Biochemist: Which surface of the target does this binder cover?

Structural biologist: Mainly one face of a helix near the start of a cupin from Betaproteobacteria, plus some neighbouring strand residues. All structures and outcomes here are computed predictions, untested by experiment.

Biochemist: The target sequence is: MTRDEFELEMRAAGFTAFTEVSREADGHLDTHSHPFEARALILAGEIRIESDGLSRRYGPGDIFHLAAGAPHSEDYGPAGVHYLAARR

The starting nanobody, numbered sequentially rather than by an antibody scheme, is: EVQLQESGGGLVQAGGSLRLSCAASGSIPSNAIMGWYRQAPGKQREVVAVITPGGLPLYVDSVKGRFTISRDNAKNTVYLQMNSLKPEDTAVYYCNVKVFDEEIKEEWGKGTLVTVSS

The two are predicted to dock like this:
């Protein structure tokens, strides 16, 4: 999915808060949660999301989804990760 | 489960107009977004226009002012009015229905070919 397509579709779905995020190579973020729902398009690098006992990896063009309040942890690839997050 | 069928494609000269239709069979969820996408030869599929459940249309910049998306809920149909067509609009046009729940749920039509000659 392209960035322009992601932005258009997220706005149509009611996700109006957008933030670009960059994380360092081989980084980790311990289990946490947010009060908002998020969908994020990977622009570069890789991220591994561990949530609900499942681990999934996301690369450029992939989208991850986190429900409001969902506990998750993050691991970033050897080139870090850069993504565009949409929240509602 | 919904099934989508596009119609209205064909050959048209540059500057001309076409109206695409997408008829849905079965139940369309009340929170569904409907849209038109296109795929030119050798290119990746791209979004053209979407319409929200509330009827708000959104367009990519390359078609703003030329294309109009609309829906007729009574006929379970979405339309794409394409005006001022250019050779670069040549593509297979696909209708799509999406719901952004925990998982993205979507259905695609089979596509309709639009060819714009100079």
């Amino acid at each position: 999915m392209t960035r322009d397509e992601f932005e258009l579709e997220m706005r149509a779905a009611g996700f109006t808060a957008f933030t670009e995020v960059s994380r360092e190579a081989d980084g980790h973020l311990d289990t946490h949660s947010h009060p908002f729902e998020a969908r994020a398009l990977i622009l570069a690098g890789e991220i591994r999301i561990e949530s609900d006992g499942l681990s999934r990896r996301y690369g450029p063009g992939d989208i991850f989804h986190l429900a409001a309040g969902a506990p998750h942890s993050e691991d970033y690839g050897p080139a870090g990760v850069h993504y565009l997050a949409a929240r509602r | 489960e919904v099934q989508l069928q596009e119609s209205g494609g064909g050959l048209v000269q540059a500057g001309g107009s076409l109206r695409l239709s997408c008829a849905a069979s079965g139940s369309i969820p009340s929170n569904a977004i409907m849209g038109w996408y296109r795929q030119a030869p050798g290119k990746q599929r791209e979004v053209v226009a979407v319409i929200t459940p509330g009827g708000l249309p959104l367009y990519v910049d390359s078609v703003k002012g030329r294309f109009t998306i609309s829906r007729d809920n009574a006929k379970n149909t979405v339309y794409l009015q394409m005006n001022s067509l250019k050779p670069e609009d040549t593509a297979v046009y696909y209708c799509n229905v999406k719901v952004f729940d925990e998982e993205i749920k979507e259905e695609w039509g089979k596509g309709t070919l639009v060819t714009v000659s100079s």

How do they meet?

Structural biologist: The binder's framework, CDR1 and CDR2 cover the target helix from Glu5 to Ala13, with binder Tyr37 and Lys98 engaging its Glu9. CDR3 also reaches the target's Arg39, His65 and Arg88.

Biochemist: In CDR1, Ile33 rests on target Ala12 and Ala13. Briefly: I33R and binding?

Structural biologist: It's predicted to impair it. The binder no longer settles into a reliable pose, probably because a long, charged arginine suits those small, nonpolar alanines poorly.

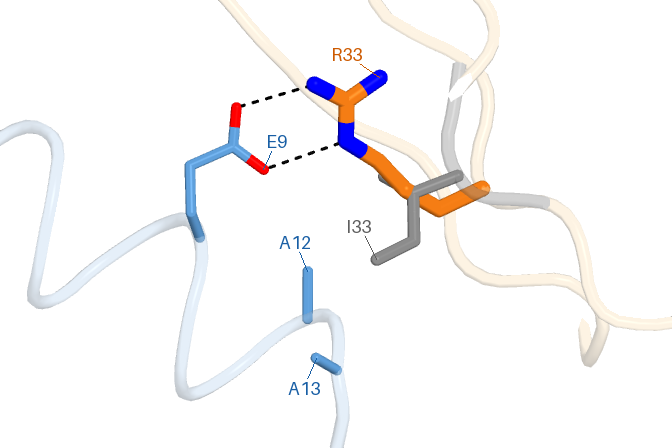
I33R beside target Glu9, Ala12 and Ala13, with the old side chain gray, the new one orange and target residues blue. Only one of the repeated predictions is pictured each time, with dashes for its possible hydrogen bonds; some don't hold up in repeat predictions, and the text doesn't count them.

Biochemist: Phe100 in CDR3 lies against target Met10, Ala13 and Arg39, and its backbone hydrogen-bonds to Arg88. Does F100T leave affinity intact?

Structural biologist: No, predicted affinity drops, and the pose is again uncertain. Threonine is probably too short to cover what the ring covers.

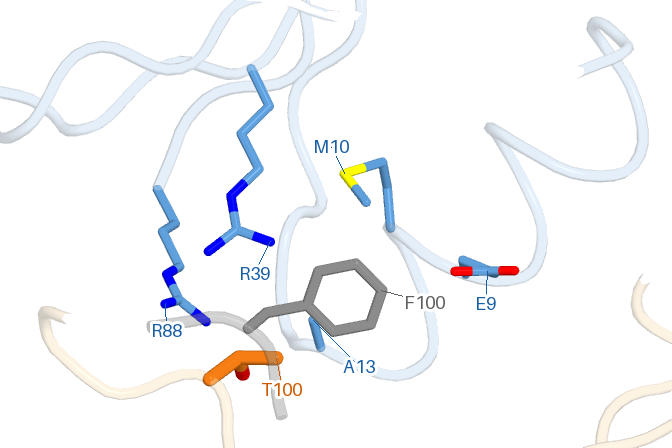
F100T with target Glu9, Met10, Ala13, Arg39 and Arg88.

Biochemist: Nearby Glu103 only grazes target Arg39. Tell me plainly whether E103D helps or harms.

Structural biologist: Neither, really, in the prediction. Aspartate makes no lasting contact, and binder Phe100 loses its backbone bond to target Arg88, apparently at little cost. We keep Glu103.

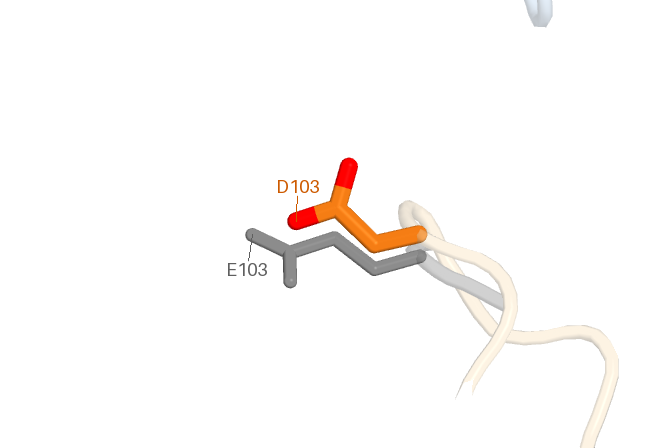
E103D, with no target residue close enough to draw.

Biochemist: Glu102 leans on target His65 and bonds to it through the backbone. What happens to binding in the E102I variant?

Structural biologist: It's expected to stay put. Isoleucine preserves both interactions, suggesting that the charge is dispensable, though the bond from binder Phe100 to target Arg88 goes. We stay with the starting design.

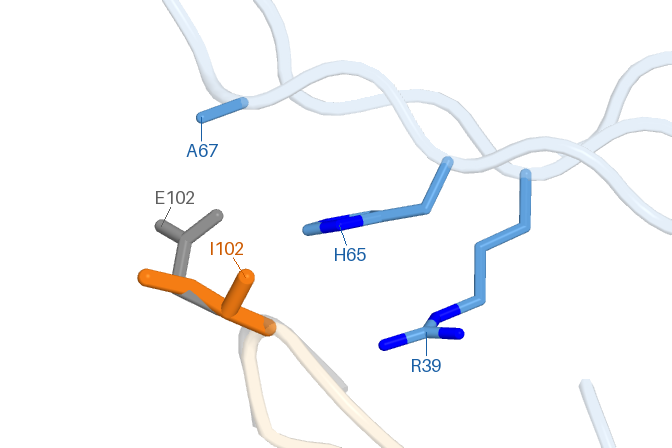
E102I with target Arg39, His65 and Ala67.

Biochemist: In CDR2, Val50 touches target Leu8. What happens if we go with V50L?

Structural biologist: Predicted binding improves, making this the best design so far. Leucine still meets Leu8 but also reaches target Glu9 and Ala12, so it likely fills space against the helix that valine leaves open.

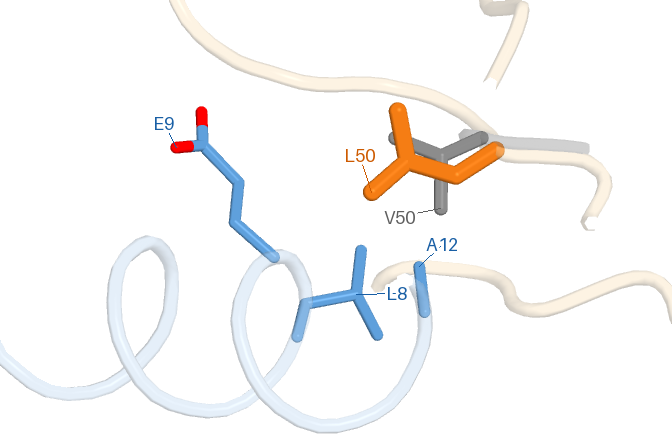
V50L with target Leu8, Glu9 and Ala12.

Biochemist: With Leu50 in place, Phe100 still sits on target Met10, Ala13 and Arg39. Briefly: F100Y and binding?

Structural biologist: No effect is predicted, so phenylalanine stays. Tyrosine retains those contacts and hydrogen-bonds to target Glu9. Binder Glu46 also comes near the like-charged target Glu5, but whether that offsets anything is unclear.

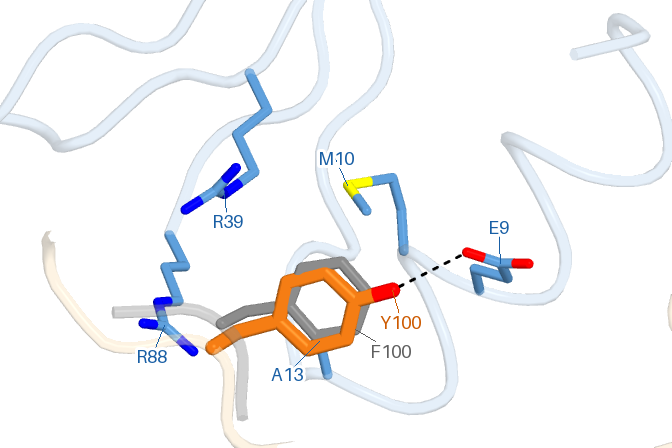
F100Y with target Glu9, Met10, Ala13, Arg39 and Arg88.

Biochemist: Back to Ile33, over target Ala12 and Ala13. Does I33T leave affinity intact?

Structural biologist: No, computed affinity falls. Threonine only brushes Ala12, and its hydroxyl is probably a poor partner for a methyl group. Meanwhile, target Arg39 loses contact with binder Phe100 and gains a backbone bond from binder Glu102.

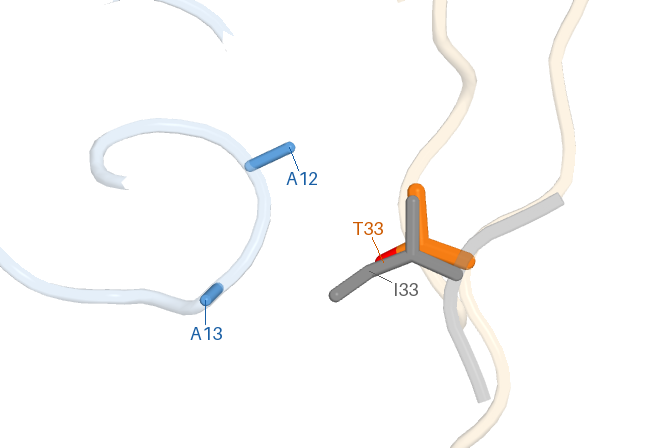
I33T with target Ala12 and Ala13.

Biochemist: Ile33 covers those alanines, Leu50 spans target Leu8, Glu9 and Ala12, and Glu102's backbone bonds to target His65. Does I33V+L50V+E102P help or harm?

Structural biologist: It harms predicted binding greatly. Val33 loses target Ala13 and Val50 loses Glu9, while Pro102 bonds through its backbone to target Arg39 and binder Asp101 stops doing so. Undoing Leu50 probably contributes, and proline may constrain the loop, but this variant can't apportion blame.

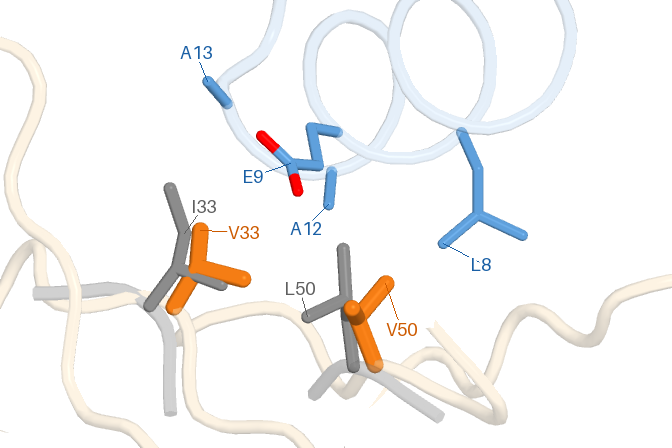
The L50V+I33V changes with target Leu8, Glu9, Ala12 and Ala13.

Biochemist: Take Leu50 alone, lying across target Leu8, Glu9 and Ala12. What happens in the L50A variant?

Structural biologist: Binding is expected to go down sharply. Alanine scarcely reaches Leu8 and Ala12, likely leaving a gap, and a new backbone bond from binder Val47 to target Glu5 doesn't compensate. At position 50, the order is leucine, then valine, then alanine, following nonpolar bulk.

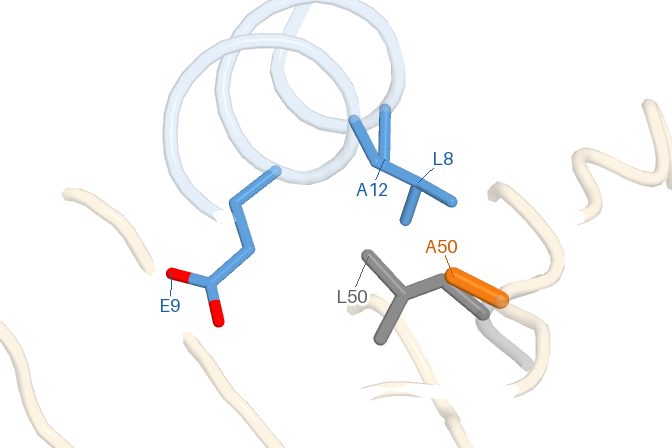
L50A with target Leu8, Glu9 and Ala12.

Biochemist: Ile33 still contacts target Ala12 and Ala13. What happens if we go with I33V by itself?

Structural biologist: Modelled binding improves, and Val33 joins Leu50 in the best design so far. Valine touches only Ala12, so the contacts don't explain the gain. Perhaps it fits more comfortably than isoleucine while staying nonpolar, unlike the similarly sized threonine.

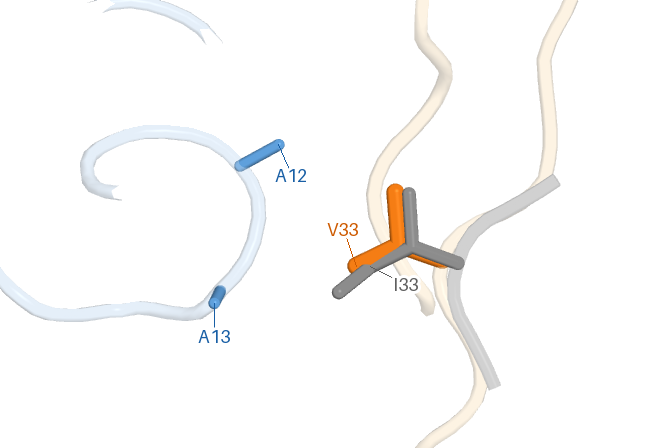
I33V with target Ala12 and Ala13.

Biochemist: Leu58 in CDR2 lies on target Leu8, Arg11 and Ala12. Briefly: L58R and binding?

Structural biologist: It impairs it, according to the prediction. Arginine touches the same residues, so the cause may be chemical: it brings positive charge beside Arg11 and onto an otherwise nonpolar patch.

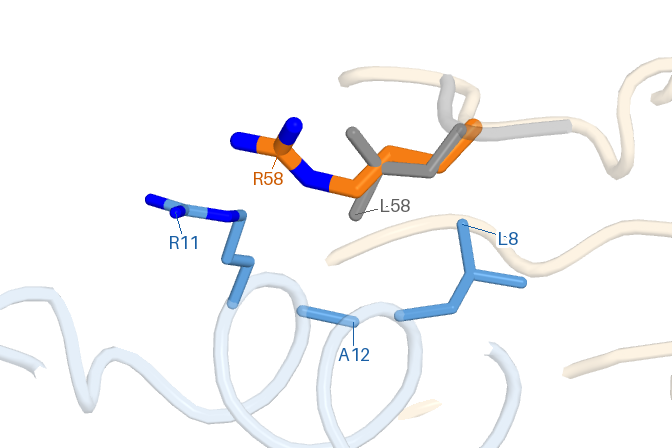
L58R with target Leu8, Arg11 and Ala12.

Biochemist: Phe100 now contacts target Glu9, Met10 and Ala13, with its backbone bonded to Arg88. Does F100Y leave affinity intact here?

Structural biologist: Yes, predicted affinity is intact, but no higher, so we keep phenylalanine. Tyrosine again hydrogen-bonds to Glu9, which may merely replace bonds that both groups would make with water.

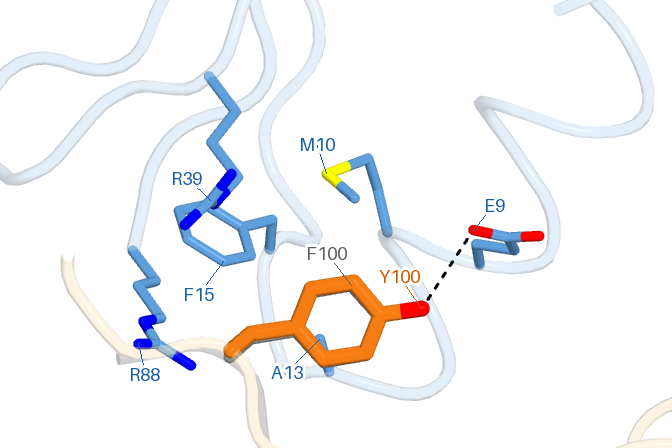
F100Y with target Glu9, Met10, Ala13, Phe15, Arg39 and Arg88.

Biochemist: Thr52 in CDR2 touches target Ala12, Leu58 covers Leu8, Arg11 and Ala12, and Phe100 covers Glu9, Met10 and Ala13. Plainly, does T52S+L58K+F100M help or harm?

Structural biologist: It's predicted to harm. Ser52 only skims Ala12, while Lys58 and Met100 keep their predecessors' partners. Lysine near target Arg11 is suspect, given the arginine result, but no change is isolated.

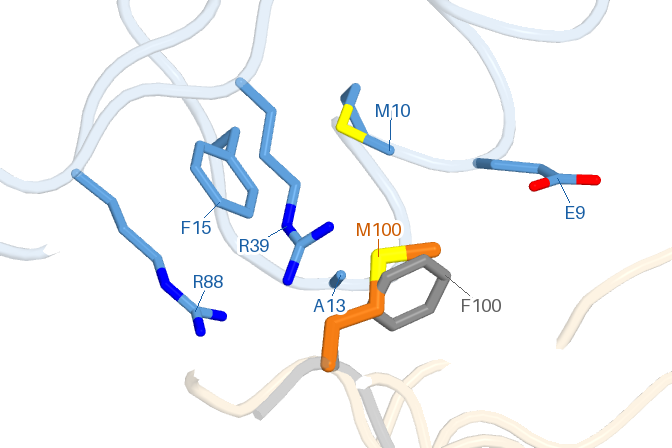
The F100M change with target Glu9, Met10, Ala13, Phe15, Arg39 and Arg88.

Biochemist: Thr52 sits on target Ala12. In CDR3, Glu102 now touches target His65 and backbone-bonds to Arg39, which Ile104 also touches. What happens in the T52M+E102Q+I104D variant?

Structural biologist: Binding is expected to go down. Met52 still meets Ala12, and Gln102 merely grazes target Ala67. Asp104 forms a salt bridge with Arg39, while binder Lys98 loses its bridge to target Glu9. Methionine may be too bulky, though any of the changes could be responsible.

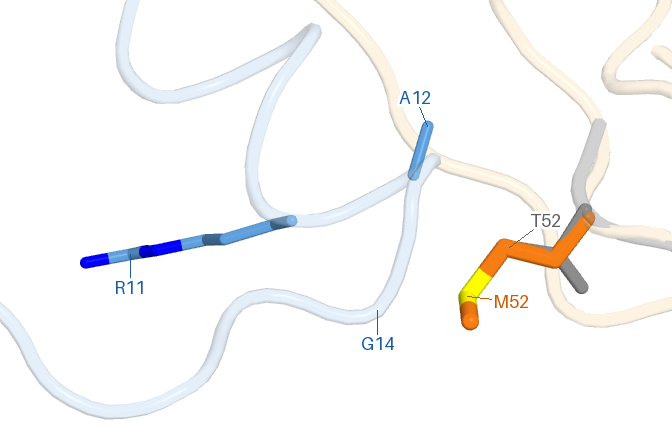
The T52M change with target Arg11, Ala12 and Gly14.

Biochemist: From the same design, with Thr52 on target Ala12, Glu102 on His65 and Arg39, and Ile104 on Arg39, what if we go with T52S+E102A+I104D?

Structural biologist: Predicted binding improves, and all three changes enter the best design so far. Ser52 rests on Ala12, Ala102 hardly touches His65, and Asp104 pairs with Arg39 as binder Lys98 loses its bridge to target Glu9. The previous variant makes that same exchange of bridges, so the difference between them points to position 52, 102 or both. Smaller side chains may fit better there, but none earns individual credit.

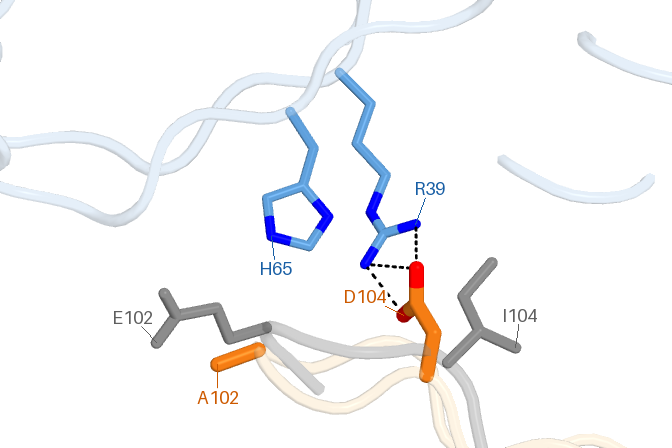
The E102A+I104D changes with target Arg39 and His65.

Biochemist: In this design, Phe100 touches target Glu9, Met10, Ala13 and Arg39. Briefly: F100Y and binding?

Structural biologist: No predicted effect, and phenylalanine remains. Tyrosine keeps those contacts and the backbone bond to target Arg88, and adds its hydrogen bond to Glu9. The ring seems to matter more than the hydroxyl.

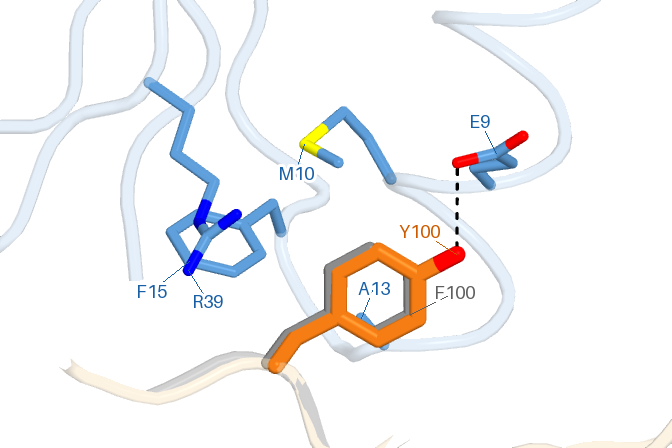
F100Y with target Glu9, Met10, Ala13, Phe15 and Arg39.

Biochemist: Met34 in CDR1 has no lasting contact with the target. Does M34V leave affinity intact?

Structural biologist: Yes, computed affinity is about the same. Valine makes no steady contact either, which probably explains it, and methionine stays.

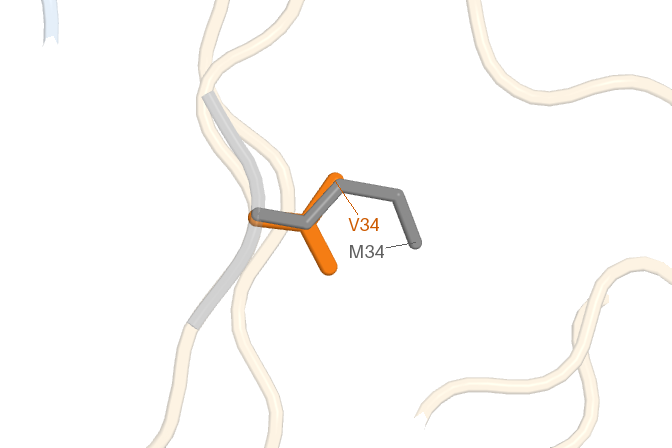
M34V, with no target residue near enough to draw.

Biochemist: Which design is best overall?

Structural biologist: The one carrying I33V+V50L+T52S+E102A+I104D. It's predicted to bind far better than the start, with a confidently modelled interface.

Its sequence is: EVQLQESGGGLVQAGGSLRLSCAASGSIPSNAVMGWYRQAPGKQREVVALISPGGLPLYVDSVKGRFTISRDNAKNTVYLQMNSLKPEDTAVYYCNVKVFDAEDKEEWGKGTLVTVSS

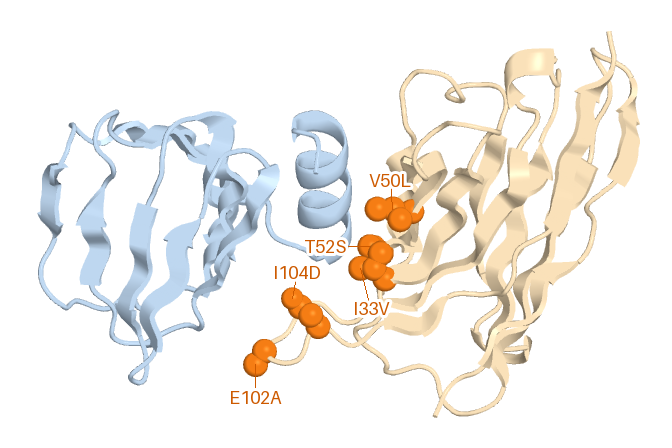
The final complex, with the target pale blue, the binder pale orange and side chains that differ from the start as orange spheres.

Biochemist: So what does this target want from a binder?

Structural biologist: The predictions favor close-fitting, mostly nonpolar cover for its helix. That means leucine at binder position 50 across target Leu8, Glu9 and Ala12, leucine at 58 over Leu8, Arg11 and Ala12, and a compact valine at 33, which meets both Ala12 and Ala13 in the final model. Binder Val47 and Tyr37, never varied, cover target Glu5 and Leu8 and hydrogen-bond to Glu9, respectively.

In CDR3, they favor an aromatic ring at 100, either phenylalanine or tyrosine, against target Met10, Ala13 and Arg39. That arginine also takes a backbone bond from binder Asp101 and a salt bridge from Asp104, although Asp104, Ser52 and Ala102 are supported only as a set.

They argue against arginine or threonine at 33, shrinking 50, positive charge at 58 and threonine at 100. An extra hydrogen bond or salt bridge is no guarantee of better predicted binding.